Scientist: The target is a bacterial PilZ domain-containing protein.

Target sequence: MTREIVEKRRFPRHKVYTSGQLEMFDGSFPVSVEELSIEGLKIRSSGSVAPETHVAIRISVGRDIVFHGQVVWVMNMLTGEEHMYQMGLQIDAILDRGKEIIDIAEREILIQDLVVIIKRV

Starting minibinder: MKLNKYVKKALEAYSEEERKKYDKSPDWAVLRYNEEKKELEQLKTTKKEAKKRKKENPGAAVAPEFIMDDIIELAKDALQ

Predicted structure:
């Protein structure tokens, strides 16, 4: 939980706990999605991707939602022998069942719907 | 990248009452930036070990765990 000193964000961030897949040209690996908004995602995984890399995050919870974005930070959670990474992404495109959603208001509705679906399961 | 400045900045959002918990906190963390890997590194540890690591790396952010999320957010904003 962050304090107001950083909370001058344009869009709300929703804490969620759902599975997803990080996809790149040459591979993919599972992630946990911990926060989502129309501008960004926070994910956790045993794998990591270097900052500035473009990736897709696929979330399939009754319908297929894909977030295209760029990794903007990586944090290594030093917990002994296990490597656990958190990554922040800046989102540049959102696809709902393969169709790009461009309008900001439609993106906000999509995010709210997705959060409701995630929290029901 | 030096993160130590974010400790003071994060604390500015805390009340005087909340700040009194600082030295009494049993759980601490060290946050540093690994220039080679271009990643943040967080180590959760004891107060004693955290202060030792602060002497070894003055640029690291060393603070009780309860404010570390705010420090991490400040570091994240700086990396964007």
């Amino acid at each position: 939980m962050t304090r107001e000193i950083v909370e001058k964000r344009r869009f709300p961030r929703h804490k969620v706990y759902t599975s997803g897949q990080l996809e790149m040209f040459d591979g993919s690996f599972p992630v946990s999605v911990e926060e989502l908004s129309i501008e960004g995602l926070k994910i956790r995984s045993s794998g990591s991707v270097a900052p500035e890399t473009h990736v897709a995050i696929r979330i399939s919870v009754g319908r297929d939602i894909v977030f295209h974005g760029q990794v903007v930070w990586v944090m290594n959670m030093l917990t002994g022998e296990e490597h656990m990474y958190q990554m922040g992404l800046q989102i540049d495109a959102i696809l709902d069942r393969g169709k790009e959603i461009i309008d900001i208001a439609e993106r906000e509705i999509l995010i709210q719907d997705l959060v409701v679906i995630i929290k029901r399961v | 990248m030096k993160l130590n400045k974010y400790v003071k900045k994060a604390l500015e959002a805390y009340s005087e009452e909340e700040r009194k918990k600082y030295d009494k906190s049993p759980d601490w963390a060290v946050l540093r930036y690994n220039e080679e890997k271009k990643e943040l590194e967080q180590l959760k540890t004891t107060k004693k070990e955290a202060k030792k690591r602060k002497k070894e790396n003055p640029g690291a952010a060393v603070a009780p765990e309860f404010i570390m999320d705010d420090i991490i957010e400040l570091a994240k904003d700086a990396l964007q």

Every structure and binding outcome here is computed, and none is measured.

What does Q80W do to the binder?

Colleague: It scores below the starting design. Q80, the binder's last residue, rests against the target's V72. With tryptophan, the complex cannot be modelled reliably, so contacts offer no explanation.

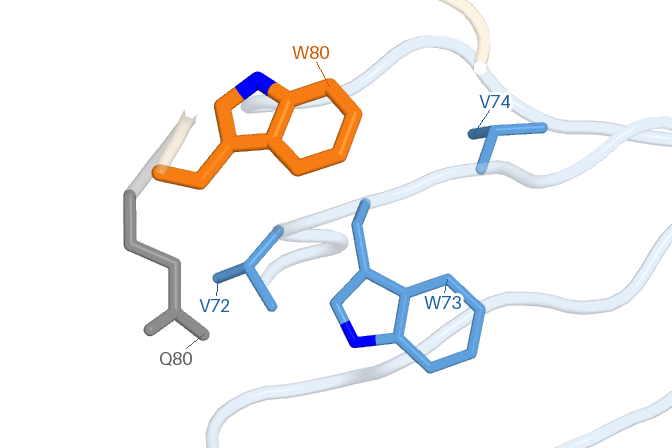
Q80W near target V72, W73 and V74, with the old side chain gray, the new one orange and target residues blue. In every panel, a dashed line is a polar contact in that particular model; a bond that most other predictions lack is treated as absent in the text.

Scientist: How about L40F/D70E/L74M/D77E?

Colleague: Predicted binding is weaker. On the binder's second strand, F40 keeps the backbone hydrogen bonds to target V74 and N76 and the packing on M75, and adds W73. In the binder's fourth helix, E70 trades target T2 and R3 for a salt bridge with R9, while M74 and E77 lose target V6. The binder shifts, and no single edit can be blamed.

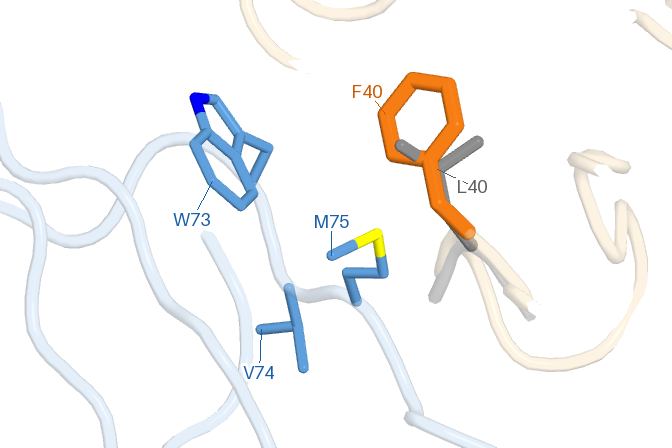
L40F with target W73, V74 and M75.

Scientist: And K76L, in that fourth helix?

Colleague: This variant scores above the start and becomes the working design. Both side chains lie against the target's W73. Leucine probably suits that aromatic surface better, offering a branched hydrocarbon with no charge to keep solvated.

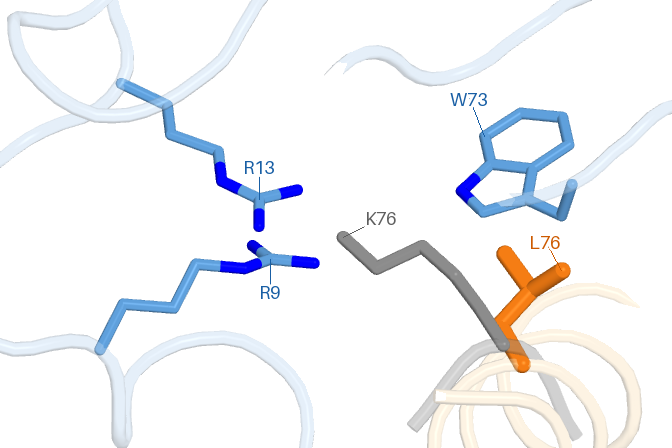
K76L with target R9, R13 and W73.

Scientist: What happens with L40D?

Colleague: Predicted binding is much weaker. The backbone bonds survive, and aspartate still touches target M75, but a carboxylate is presumably a poor partner for that nonpolar side chain. The binder also moves: its E73 loses a salt bridge to target R9, while its D77 gains one to R13.

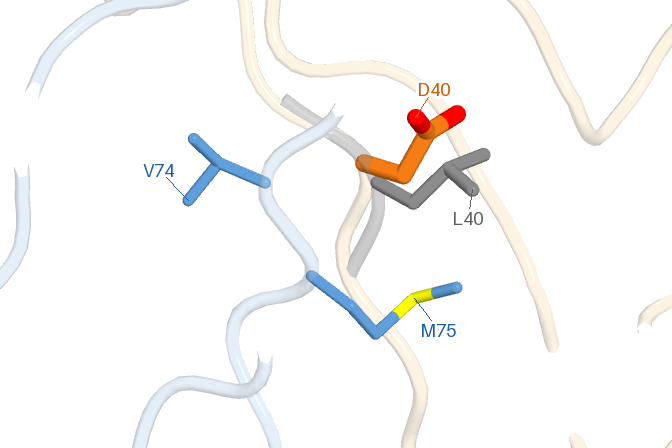
L40D with target V74 and M75.

Scientist: What about E41Y, next along the strand?

Colleague: It scores far below the working design. E41 only grazes target M75, N76 and L78, yet with tyrosine there is no dependable binding arrangement. Those light contacts don't explain so large a loss.

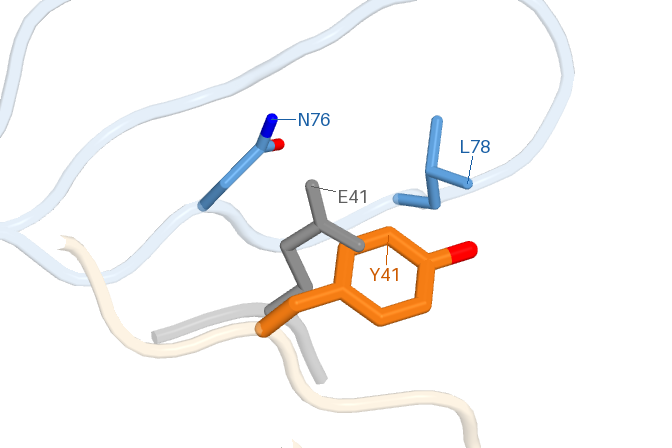
E41Y with target N76 and L78.

Scientist: How does L79M fare?

Colleague: It scores about level, so leucine stays. Either side chain just brushes target W73 from the end of the binder's fourth helix, which may be why the swap matters little.

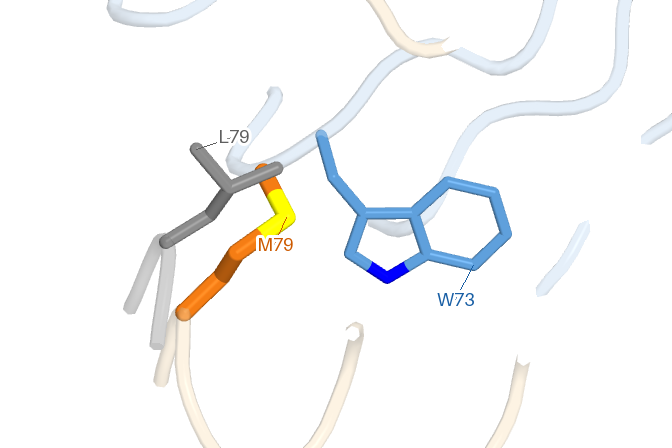
L79M with target W73.

Scientist: And the charge reversal E12R?

Colleague: Predicted binding is essentially unchanged, and the edit isn't kept. Neither residue makes lasting contact with the target from this spot in the binder's first helix.

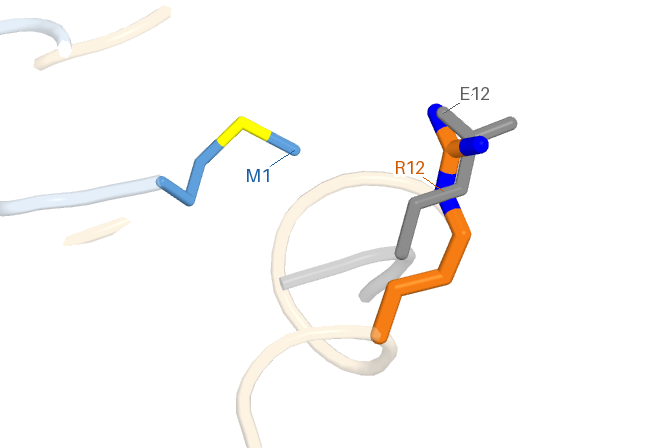
E12R with target M1.

Scientist: What does the same swap do as E41R?

Colleague: Predicted binding is far weaker, and the binder's placement becomes uncertain. Arginine and tyrosine are both larger than glutamate and both remove its negative charge, so either size or charge could matter beside target L78.

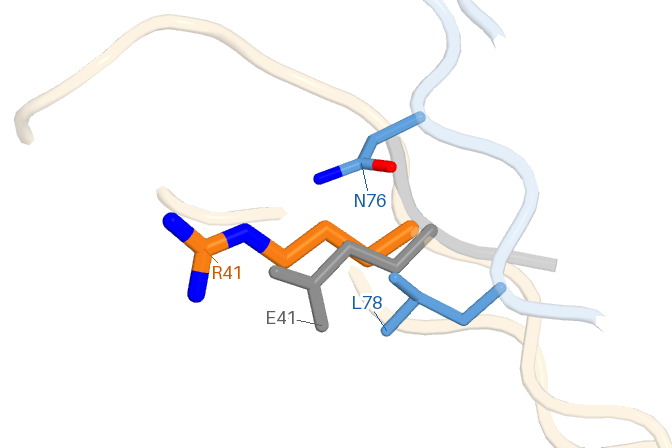
E41R with target N76 and L78.

Scientist: What comes of E12V/L40Q/Q42I/L76F?

Colleague: The variant scores well below the working design, with no trustworthy complex. It alters binder L40 and Q42, which pair with the target's strand, and L76, which covers target W73. Any of these could be responsible, and their effects can't be separated.

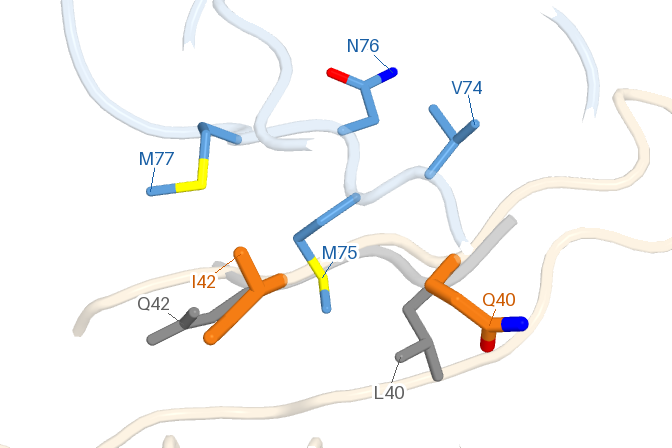
Q42I and L40Q with target V74, M75, N76 and M77.

Scientist: And Q42Y alone?

Colleague: Predicted binding is stronger, making this the working design. Binder Q42 forms backbone hydrogen bonds with target N76 and L78 and leans on M77. Tyrosine keeps all that and also reaches M75. Aromatic rings pack well against methionine, so covering both methionines plausibly explains the gain.

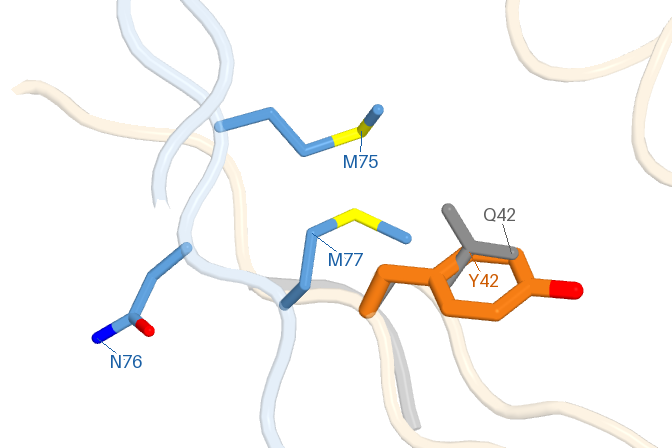
Q42Y with target M75, N76 and M77.

Scientist: What about R32Q, on the binder's first strand?

Colleague: It scores about the same and isn't carried forward. Neither side chain engages the target. Elsewhere, binder D70 picks up target I5, to no evident benefit.

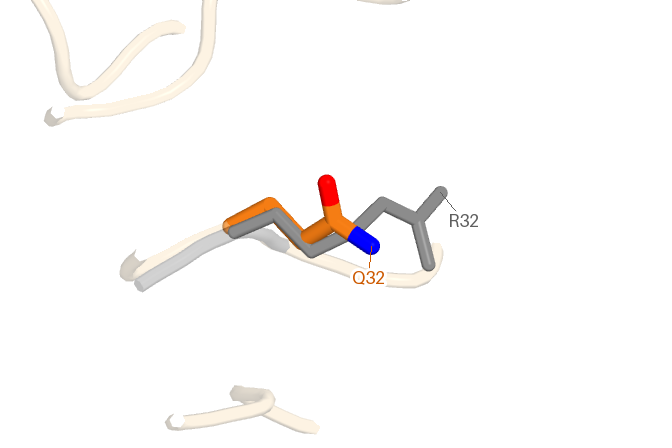
R32Q, with no target residue close enough to draw.

Scientist: How does E73F/D77A/L79Q/Q80L compare?

Colleague: It scores below the working design. Binder E73 and D77 give up salt bridges to target R9 and K8, though F73 packs against I5, K8 and R9. Binder positions 79 and 80 lose touch with target W73, and the binder shifts. The new packing may not repay those losses, but no edit is isolated.

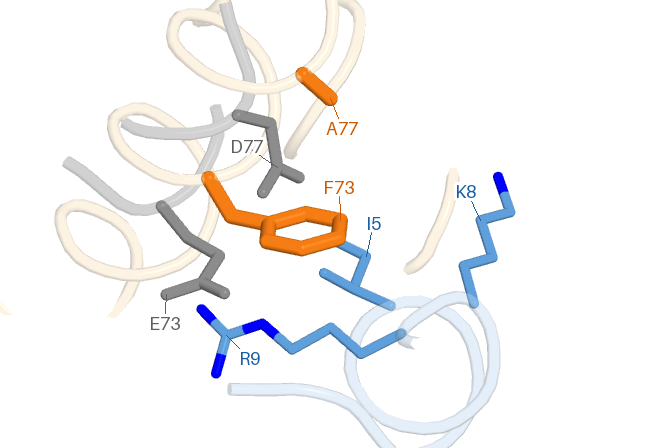
E73F and D77A with target I5, K8 and R9.

Scientist: And E39N/L40I/E41Y/E73Q?

Colleague: Predicted binding drops to a far weaker level, and no reliable complex emerges. In the working design, binder E39 touches target V74 and hydrogen-bonds to N76, while binder E73 pairs with target R9. E41Y is very damaging alone and could account for the result, leaving the other edits unresolved.

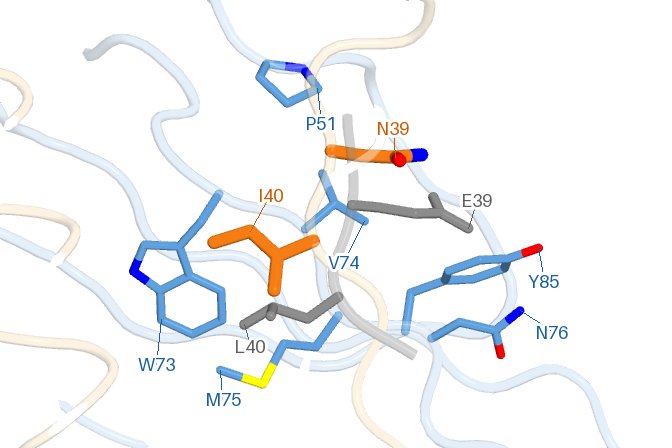
L40I and E39N with target P51, W73, V74, M75, N76 and Y85.

Scientist: What does Q80V do?

Colleague: The score hardly moves, so glutamine remains. Valine sits against target V72, whereas glutamine now lies on W73. The binder's tip apparently accepts a modest side chain, polar or not, which suggests tryptophan's trouble may be bulk.

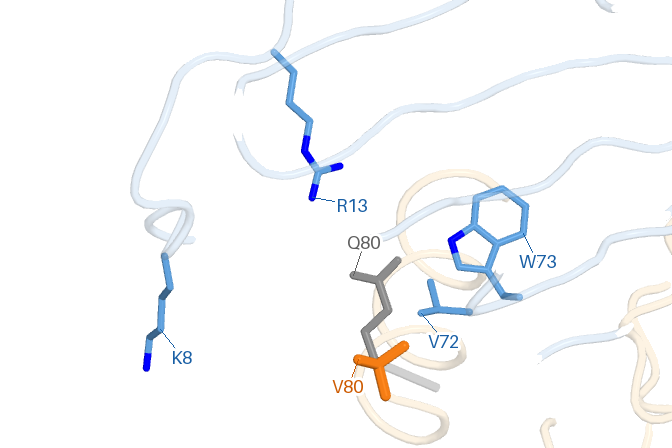
Q80V with target K8, R13, V72 and W73.

Scientist: What about V7Q/D27N/L43V/A75V?

Colleague: This one scores above the working design and replaces it. Binder V43 rests on target L78, as leucine does, and binder positions 7, 27 and 75 make no sustained target contact before or after. Binder L79 now settles against target W73. That may help, but the contacts don't reveal which edit deserves credit.

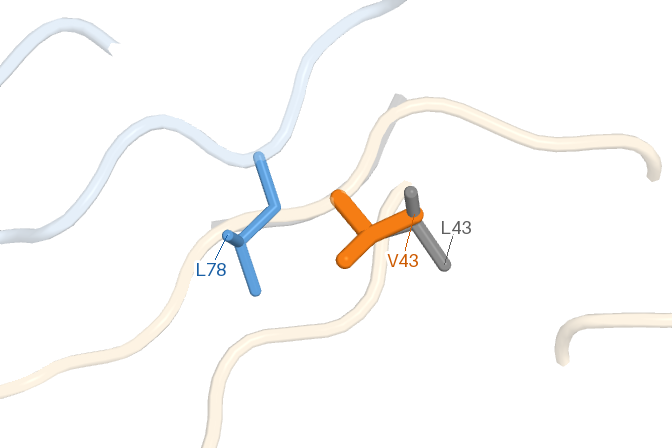
L43V with target L78.

Scientist: And K38E/L40E/Y42F/D77A?

Colleague: It scores far below the working design and cannot be placed on the target with confidence. Binder K38 only skims target P51, D77 has no stable partner in the current working design, and F42 retains a ring. L40E is a likely suspect because, like L40D, it puts an acid where leucine meets target M75, but it isn't tested alone.

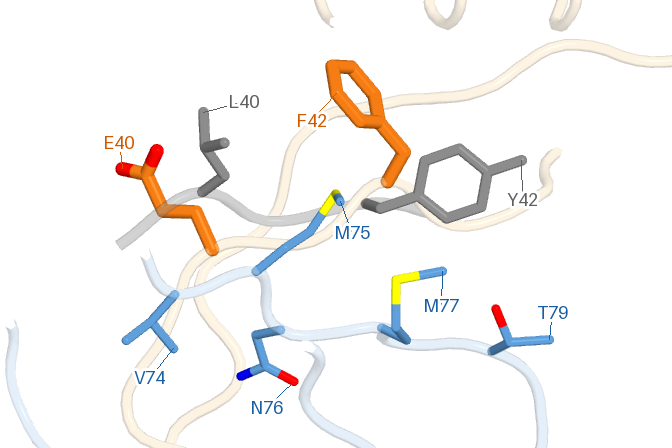
Y42F and L40E laid onto the earlier design's pose, with target V74, M75, N76, M77 and T79.

Scientist: How does L40W fare?

Colleague: Predicted binding is weaker, so leucine stays. Tryptophan preserves the backbone bonds to target V74 and N76 and the contact with M75, and binder D77 gains a salt bridge to target R13. The contacts don't explain the loss; the large ring may simply fit less well.

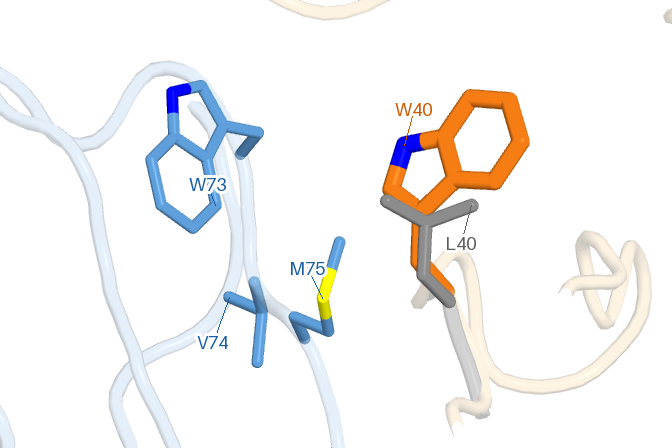
L40W with target W73, V74 and M75.

Scientist: Which design is best overall?

Colleague: The one carrying V7Q/D27N/Q42Y/L43V/A75V/K76L. It scores far above the start, and its interface is predicted with confidence.

Final sequence: MKLNKYQKKALEAYSEEERKKYDKSPNWAVLRYNEEKKELEYVKTTKKEAKKRKKENPGAAVAPEFIMDDIIELVLDALQ

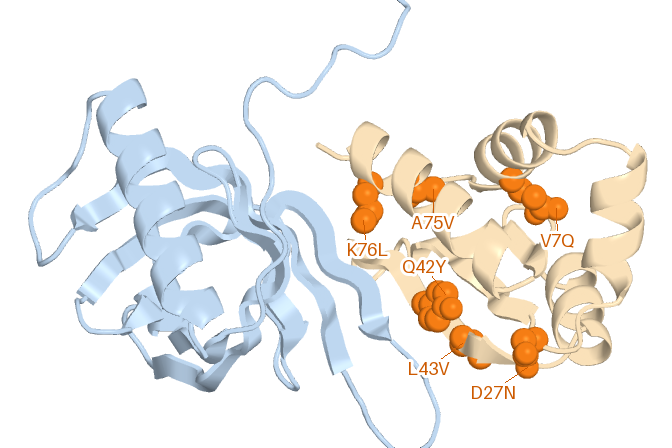
The final complex, with the target pale blue, the binder pale orange and side chains that differ from the start as orange spheres.

Scientist: So what does this target want from a binder?

Colleague: The predictions favor a strand running alongside the target's, with the backbone of binder positions 40 and 42 hydrogen-bonded to target V74, N76 and L78. Side chains then cover the nonpolar surface. Leucine at binder 40 and isoleucine at 72 meet target M75, and tyrosine at 42 spans M75 and M77. Binder E39 contacts target V74 and N76, while E41 and V43 lie against target L78.

From the binder's helix, leucine at 76 is favored over lysine against target W73, with L79 alongside and methionine tolerated there. Binder position 80 accepts glutamine or valine, and the final Q80 hydrogen-bonds to target R13. Salt bridges to the target's N-terminal region come and go, and none features in the final interface.

The predictions argue against aspartate or tryptophan at binder 40, tyrosine or arginine at 41, and tryptophan at 80. Every variant replacing L40 scores lower, even when its backbone bonds survive, so strand pairing appears to need well-fitted side chains too.